User: The target is the SPOC domain of the Drosophila melanogaster RNA-binding protein spenito: VPDVARKCSTVWTGALILKSSLFPAKFHLTDGDTDIVESLMRDEEGKHNLRITQRLRLDPPKLDDVQKRIASSSSHAIFMGLAGSTNDTNCDDASVQTRPLRNLVSYLKQKEAAGVISLLNKETEATGVLYAFPPCDFSTELLKRTCHSLTEEGLKEDHLVIVVVRGG

The starting nanobody, numbered sequentially like the target, is: EVQLVESGGGLVQPGGSLTLSCAASGFTIDDYAMAWYRQAPGKKRELVAYISSDDFDDYMKSVKGRFTISRDNAKNSVYLQMNSLRAEDTAVYYCAANNLMRATMYWGQGTLVTVSS

Backbone model:
């Protein structure tokens, strides 16, 4: 059992979507506002299927901007994202193929980018932004600061670092 | 003043084609993901296609292979080429822009596409 799963009780369960691929995932909250899980992390149908529509280059100016957004936001949340089960997803689009989370992690590492999701309510109004970081210096530091139970073994498991920032 | 202005809508027969255009002013689209949404009468607004700031794109299932989104940052514009149009494509089409760093959506006023015999 990964260390983060034993210590972090709040879990978002669902999937990330990139193009025609669906990646079941569980996000274990390591820091921040638990209300974000219930209020923001849904698609416009209320399902836990979150679509990546942009990428953010992992260069220092962009990462500094993310850090500033975290600091100035009214609320935020940080999660360790781990592989989920297809039993935990609710997607009825037959054109989407389920793939393991490690494929998304590898893709983002290769692109040297975070996935970006614009969080919208059912009126298509923007409510927040979700960043799905692959392992990198920035994201590993966030995890180490917020998840004290995390071990070297836990960091070797394929994972994402999820950052959600509320508001515009 | 930030604006997105759609054009190119109209009446077209099934099987026909239209090109929608979206011109942005008051900001440059370079660092924005651009998208087309549509809303048919009595239905929720739905995403049709998007194109990221670094030119990766995708489409809803029902329009894949028929619609193509593109962007021209030099003209500050986004386009939707719609081919093999069907009656179910009838809707008001909206251009949308969102920034990588903000929970901000800019919306156009919409352009009507009617597909009818």
């Amino acid at each position: 059992v990964p260390d983060v799963a034993r210590k972090c009780s709040t879990v978002w369960t669902g999937a990330l979507i990139l193009k025609s691929s669906l990646f079941p995932a569980k996000f274990h909250l390591t820091d921040g506002d638990t209300d974000i899980v219930e209020s923001l992390m849904r698609d416009e149908e209320g399902k836990h299927n979150l679509r990546i529509t942009q990428r953010l280059r992992l260069d220092p100016p962009k990462l500094d901007d993310v850090q500033k957004r975290i600091a100035s936001s009214s609320s935020h949340a940080i999660f360790m994202g781990l592989a989920g089960s297809t039993n935990d997803t609710n997607c009825d689009d037959a054109s989407v193929q389920t793939r393991p989370l490690r494929n998304l992690v590898s893709y983002l590492k290769q692109k040297e980018a975070a996935g970006v999701i614009s969080l919208l309510n059912k009126e298509t109004e923007a409510t927040g932004v979700l960043y799905a970081f692959p392992p990198c210096d920035f994201s590993t530091e966030l995890l180490k600061r917020t998840c004290h139970s995390l071990t070297e073994e836990g960091l070797k498991e394929d994972h994402l670092v999820i950052v959600v920032v509320r508001g515009g | 003043e930030v604006q997105l202005v759609e054009s190119g809508g109209g009446l077209v027969q099934p099987g026909g084609s239209l090109t929608l255009s979206c011109a942005a002013s008051g900001f440059t689209i370079d660092d924005y993901a651009m998208a087309w949404y549509r809303q048919a009468p009595g239905k929720k607004r739905e995403l049709v296609a998007y194109i990221s700031s670094d030119d990766f794109d995708d489409y809803m299932k029902s329009v894949k292979g028929r619609f193509t989104i593109s962007r021209d940052n030099a003209k500050n514009s986004v386009y939707l080429q719609m081919n093999s149009l069907r009656a179910e494509d009838t809707a008001v089409y909206y251009c949308a822009a969102n920034n990588l760093m903000r929970a901000t959506m800019y919306w156009g006023q919409g352009t009507l596409v009617t597909v009818s015999s």

Every structure and binding outcome here is computed by a model rather than measured.

What happens when the nanobody has glutamine in place of Asp54, threonine in place of Phe56, glutamate in place of Asp58 and tyrosine in place of Met101?

Expert: By the model, it is far less likely to bind. Originally, the CDR2 aspartates form salt bridges with target Arg55 and Arg51, Phe56 covers target Leu18 and Thr53 through Arg55, and Met101 in CDR3 rests against a target helix. The variant cannot be placed reliably, and no single substitution can be blamed. The starting design remains the reference.

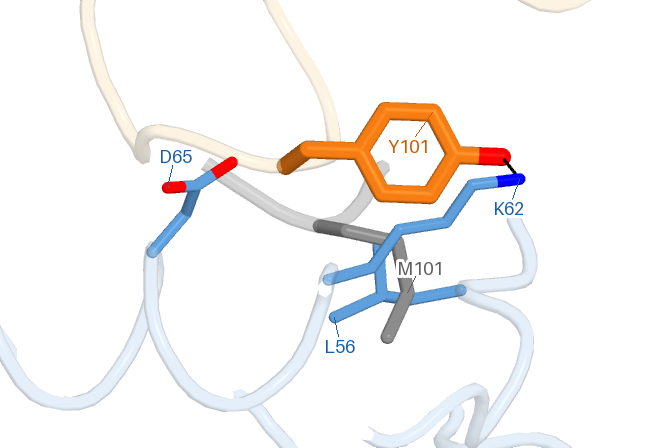
Tyrosine (orange) in place of Met101 (gray) near target Leu56, Lys62 and Asp65 (blue), with the old binder overlaid on the new pose. Dashes in these pictures mark polar contacts in a single prediction; some don't hold up in repeat predictions, and the text doesn't count them.

User: What about isoleucine in place of Asn98?

Expert: Predicted binding becomes less likely, so the reference stays. This CDR3 asparagine hydrogen-bonds to Ser118 on a target strand, which isoleucine only grazes. Binder Asp54 also loses its salt bridge, so the cost may be spread across the interface.

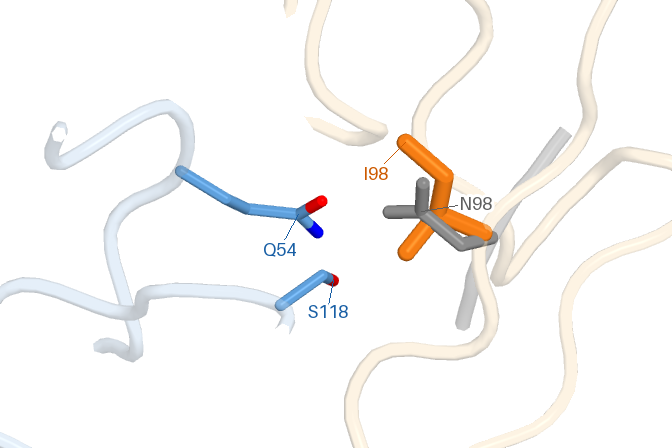
Isoleucine in place of Asn98, with target Gln54 and Ser118.

User: And leucine in place of Asp58?

Expert: The model makes binding far less likely, and leucine is dropped. Aspartate touches target Lys19 and pairs with target Arg51. Leucine still meets that arginine but cannot complement its charge, which may be why the whole nanobody shifts.

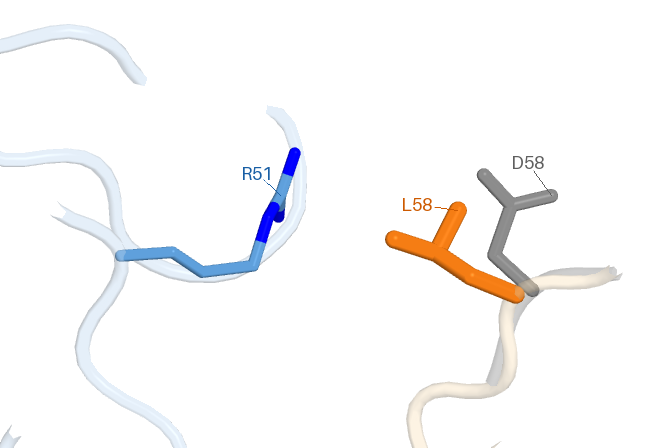
Leucine in place of Asp58 beside target Arg51, with the old binder overlaid on the new pose.

User: How does serine in place of Asn98 fare?

Expert: It is about as likely to bind, by the model, and is not adopted. Serine keeps the hydrogen bond to target Ser118, suggesting that a smaller polar group can do the same job.

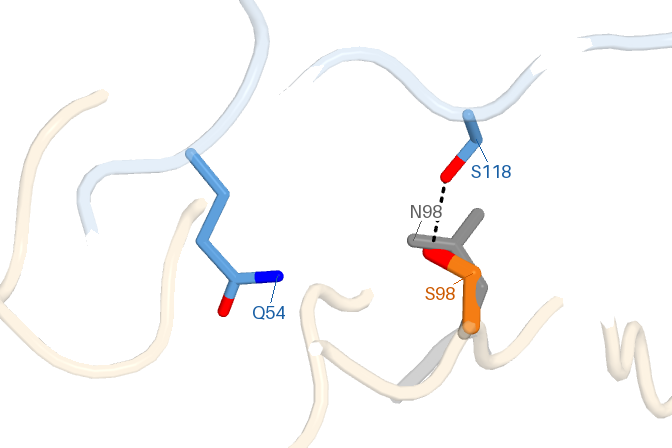
Serine in place of Asn98, with target Gln54 and Ser118.

User: What does glycine in place of Asp55 do?

Expert: The predicted likelihood of binding hardly moves, and the reference stands. Neither residue touches the target consistently from this CDR2 position.

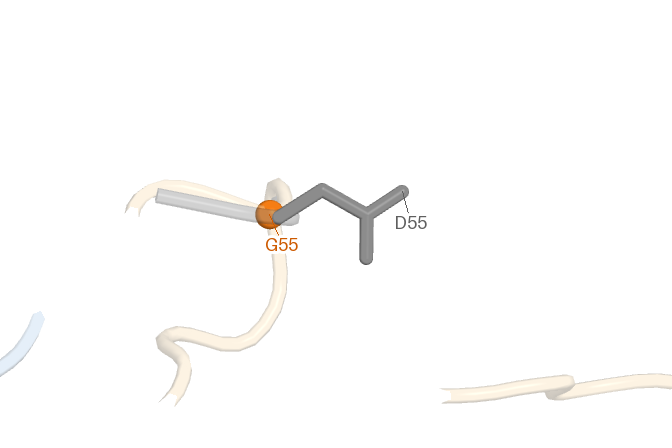
Glycine in place of Asp55, with no target residue close enough to draw.

User: And glutamate in place of Asp57?

Expert: That design is less likely to bind, by the model, and is set aside. The backbone of this CDR2 aspartate hydrogen-bonds to Lys19 in a target loop. Glutamate, equally charged but longer, scarcely meets the lysine, and may fit less well.

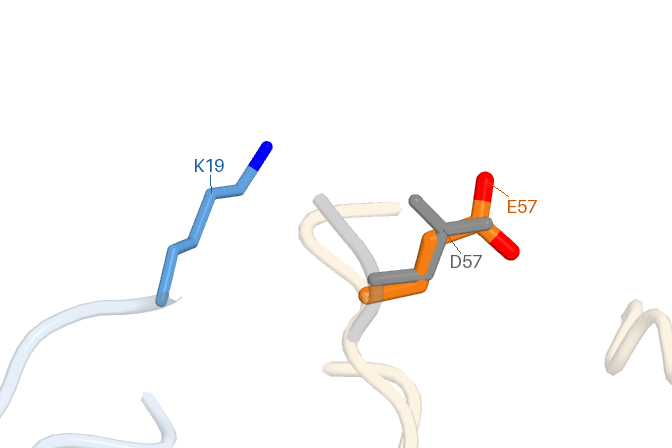
Glutamate in place of Asp57, with target Lys19.

User: What about isoleucine in place of Met105?

Expert: The model finds binding more likely, making this the new reference. Methionine in CDR3 lies against target Leu120, while isoleucine also reaches target Ala126. Its branched shape may suit this hydrophobic patch. The gain comes despite binder Asn98 losing its hydrogen bond.

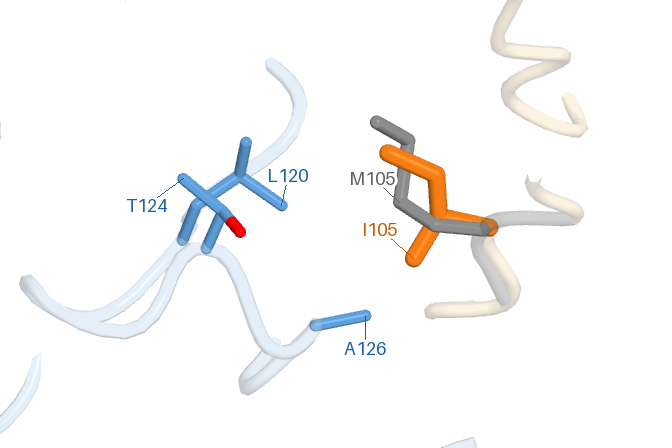
Isoleucine in place of Met105, with target Leu120, Thr124 and Ala126.

User: How does a round with glycine in place of Ser53, leucine in place of Phe56 and isoleucine in place of Asn98 go?

Expert: Binding is predicted to be slightly more likely, and all three enter the reference. Glycine gives up a hydrogen bond to target Gln54, leucine covers the same target residues as phenylalanine, and isoleucine only brushes target Ser118. These contacts do not explain the gain. Since Ile98 was unfavorable alone, either its context matters or the other substitutions offset it.

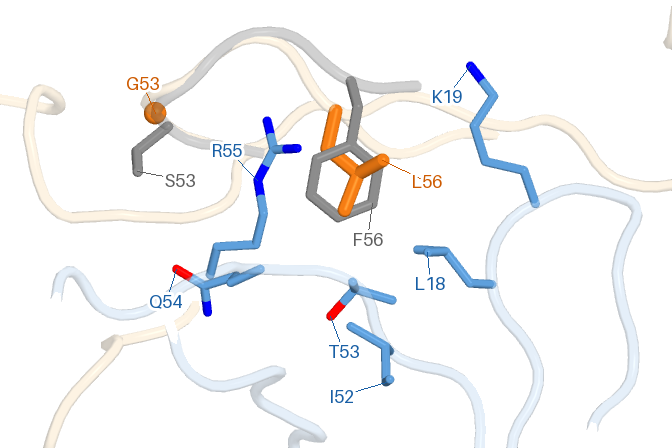
Leucine in place of Phe56 and glycine in place of Ser53, with target Leu18, Lys19 and Ile52 through Arg55.

User: What about proline in place of Leu100?

Expert: By the model, binding is about equally likely, so the reference holds. Proline loses leucine's contacts with target Leu56 and Val116, but still touches target Gln54 and keeps the backbone hydrogen bond to target Tyr131. Side-chain reach seems dispensable at this CDR3 position.

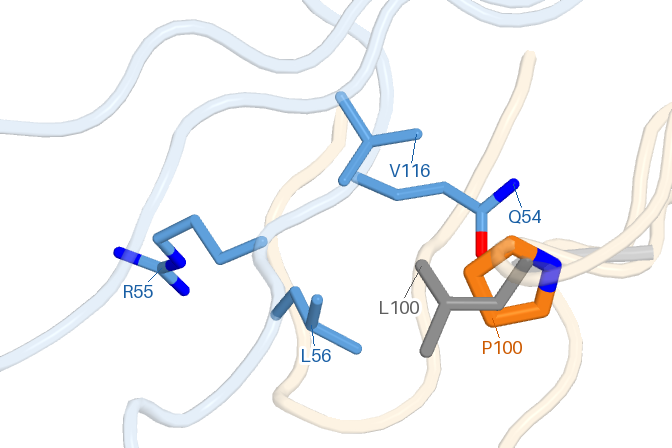
Proline in place of Leu100, with target Gln54, Arg55, Leu56 and Val116.

User: And leucine in place of Met101?

Expert: This is slightly less likely to bind in the prediction, and is not kept. The backbone hydrogen bonds to target Arg69 and Tyr131 survive. However, methionine touches both Asp65 and Val66 on the target helix and the shorter leucine only Asp65, possibly explaining the small cost.

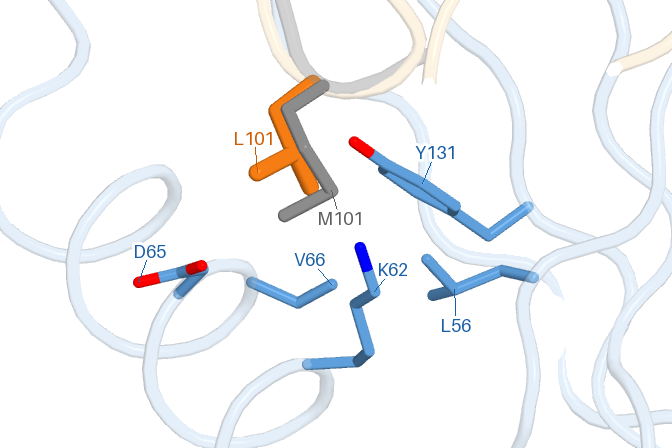
Leucine in place of Met101, with target Leu56, Lys62, Asp65, Val66 and Tyr131.

User: What comes of leucine in place of Ala103?

Expert: Modelled binding becomes far less likely, so alanine stays. Both CDR3 residues sit against target Ala126, Gly128 and Gly167, but with leucine, binder Ala33 loses its hold on target Gln54. The extra bulk probably pries at a close fit.

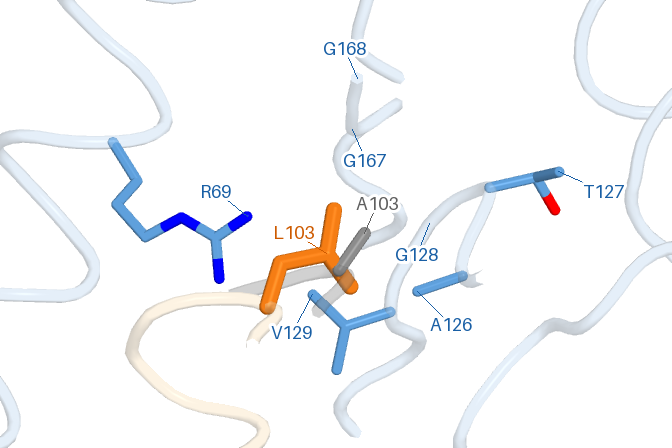
Leucine in place of Ala103, with target Arg69, Ala126 through Val129, Gly167 and Gly168.

User: And tryptophan in place of Ile105?

Expert: It is far less likely to bind, by the model, and is discarded. In the current reference, isoleucine lightly touches target Thr124 and Ala126. With tryptophan no reliable placement emerges, so crowding by its large ring is only an inference.

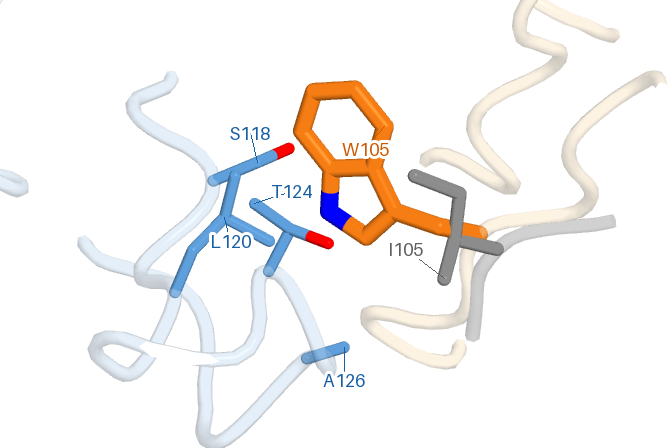
Tryptophan in place of Ile105, with target Ser118, Leu120, Thr124 and Ala126.

User: What if a round combines glycine in place of Asp55, proline in place of Leu100, leucine in place of Met101 and arginine in place of Thr104?

Expert: Together they make predicted binding slightly more likely, and all are carried forward. Pro100 keeps the backbone bond to target Tyr131, Leu101 settles against target Leu56 instead of the helix, and binder Arg102 now touches target Arg69. Gly55 makes no steady contact, and Arg104, like threonine, only skims target Ala126. The first three did not help singly and arginine is untested alone, so the gain cannot be assigned.

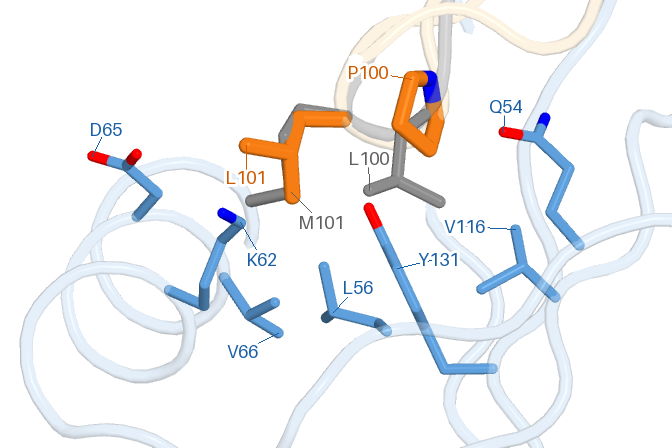
Leucine in place of Met101 and proline in place of Leu100, with target Gln54, Leu56, Lys62, Asp65, Val66, Val116 and Tyr131.

User: How about tyrosine in place of Asn99?

Expert: The model sees binding as about equally likely, leaving the reference unchanged. Either CDR3 residue only grazes target Gln54, so the ring apparently finds little to engage.

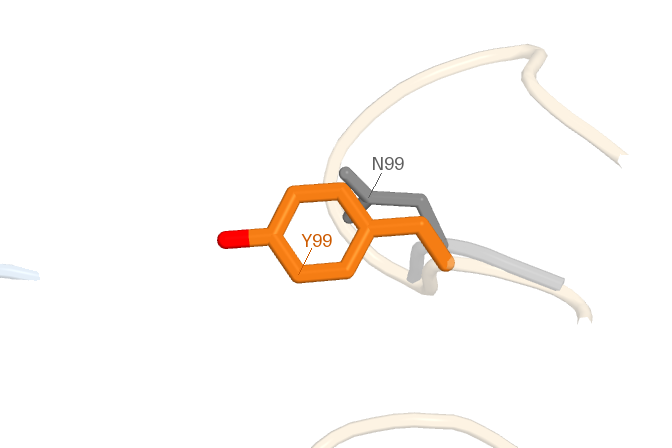
Tyrosine in place of Asn99, with no target residue close enough to draw.

User: And asparagine in place of Asp57?

Expert: This design is more likely to bind, by the model, and becomes the reference. Asparagine is similar in size but neutral, and loses both the salt bridge and the backbone hydrogen bond to target Lys19. In CDR1, however, Asp31 gains a salt bridge to target Lys62 and Ala33 recovers its backbone bond to target Gln54, so the benefit may be indirect.

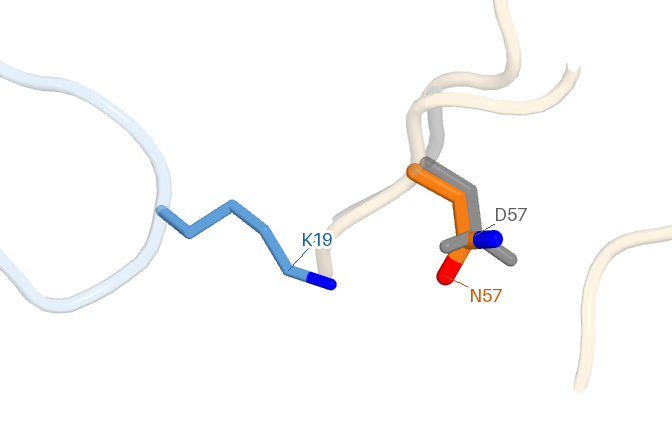
Asparagine in place of Asp57, with target Lys19.

User: Which design comes out best overall?

Expert: The current reference, which the model finds far more likely to bind than the start, with a confidently predicted interface. It carries Gly53, Gly55, Leu56, Asn57, Ile98, Pro100, Leu101, Arg104 and Ile105.

Its sequence is: EVQLVESGGGLVQPGGSLTLSCAASGFTIDDYAMAWYRQAPGKKRELVAYISGDGLNDYMKSVKGRFTISRDNAKNSVYLQMNSLRAEDTAVYYCAAINPLRARIYWGQGTLVTVSS

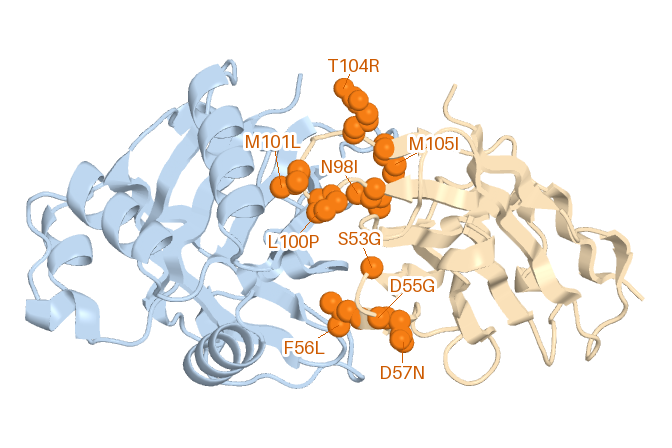
The final complex, with the target pale blue, the binder pale orange and side chains that differ from the start as orange spheres.

User: What does this target want from a binder?

Expert: The predictions favor surrounding target Gln54 and its strand with binder Ala33, Tyr50, Ser52 and a hydrophobic residue at 56, either phenylalanine or leucine. Aspartates at binder positions 31, 54 and 58 suit the nearby lysines and arginines. Negative charge is not favored everywhere, though: at 57, asparagine does better than aspartate, and glutamate worse.

In CDR3, they favor leucine or proline at 100 and methionine or, in combination, leucine at 101, with backbone hydrogen bonds to target Tyr131 and Arg69. A small residue suits 103, against the target's glycines, and isoleucine suits 105.

The predictions argue most strongly against bulk at 103 or 105, leucine instead of the acid at 58, and the first round's combined changes to contacting residues. Substitutions that are neutral or unfavorable alone can still belong to a favored combination.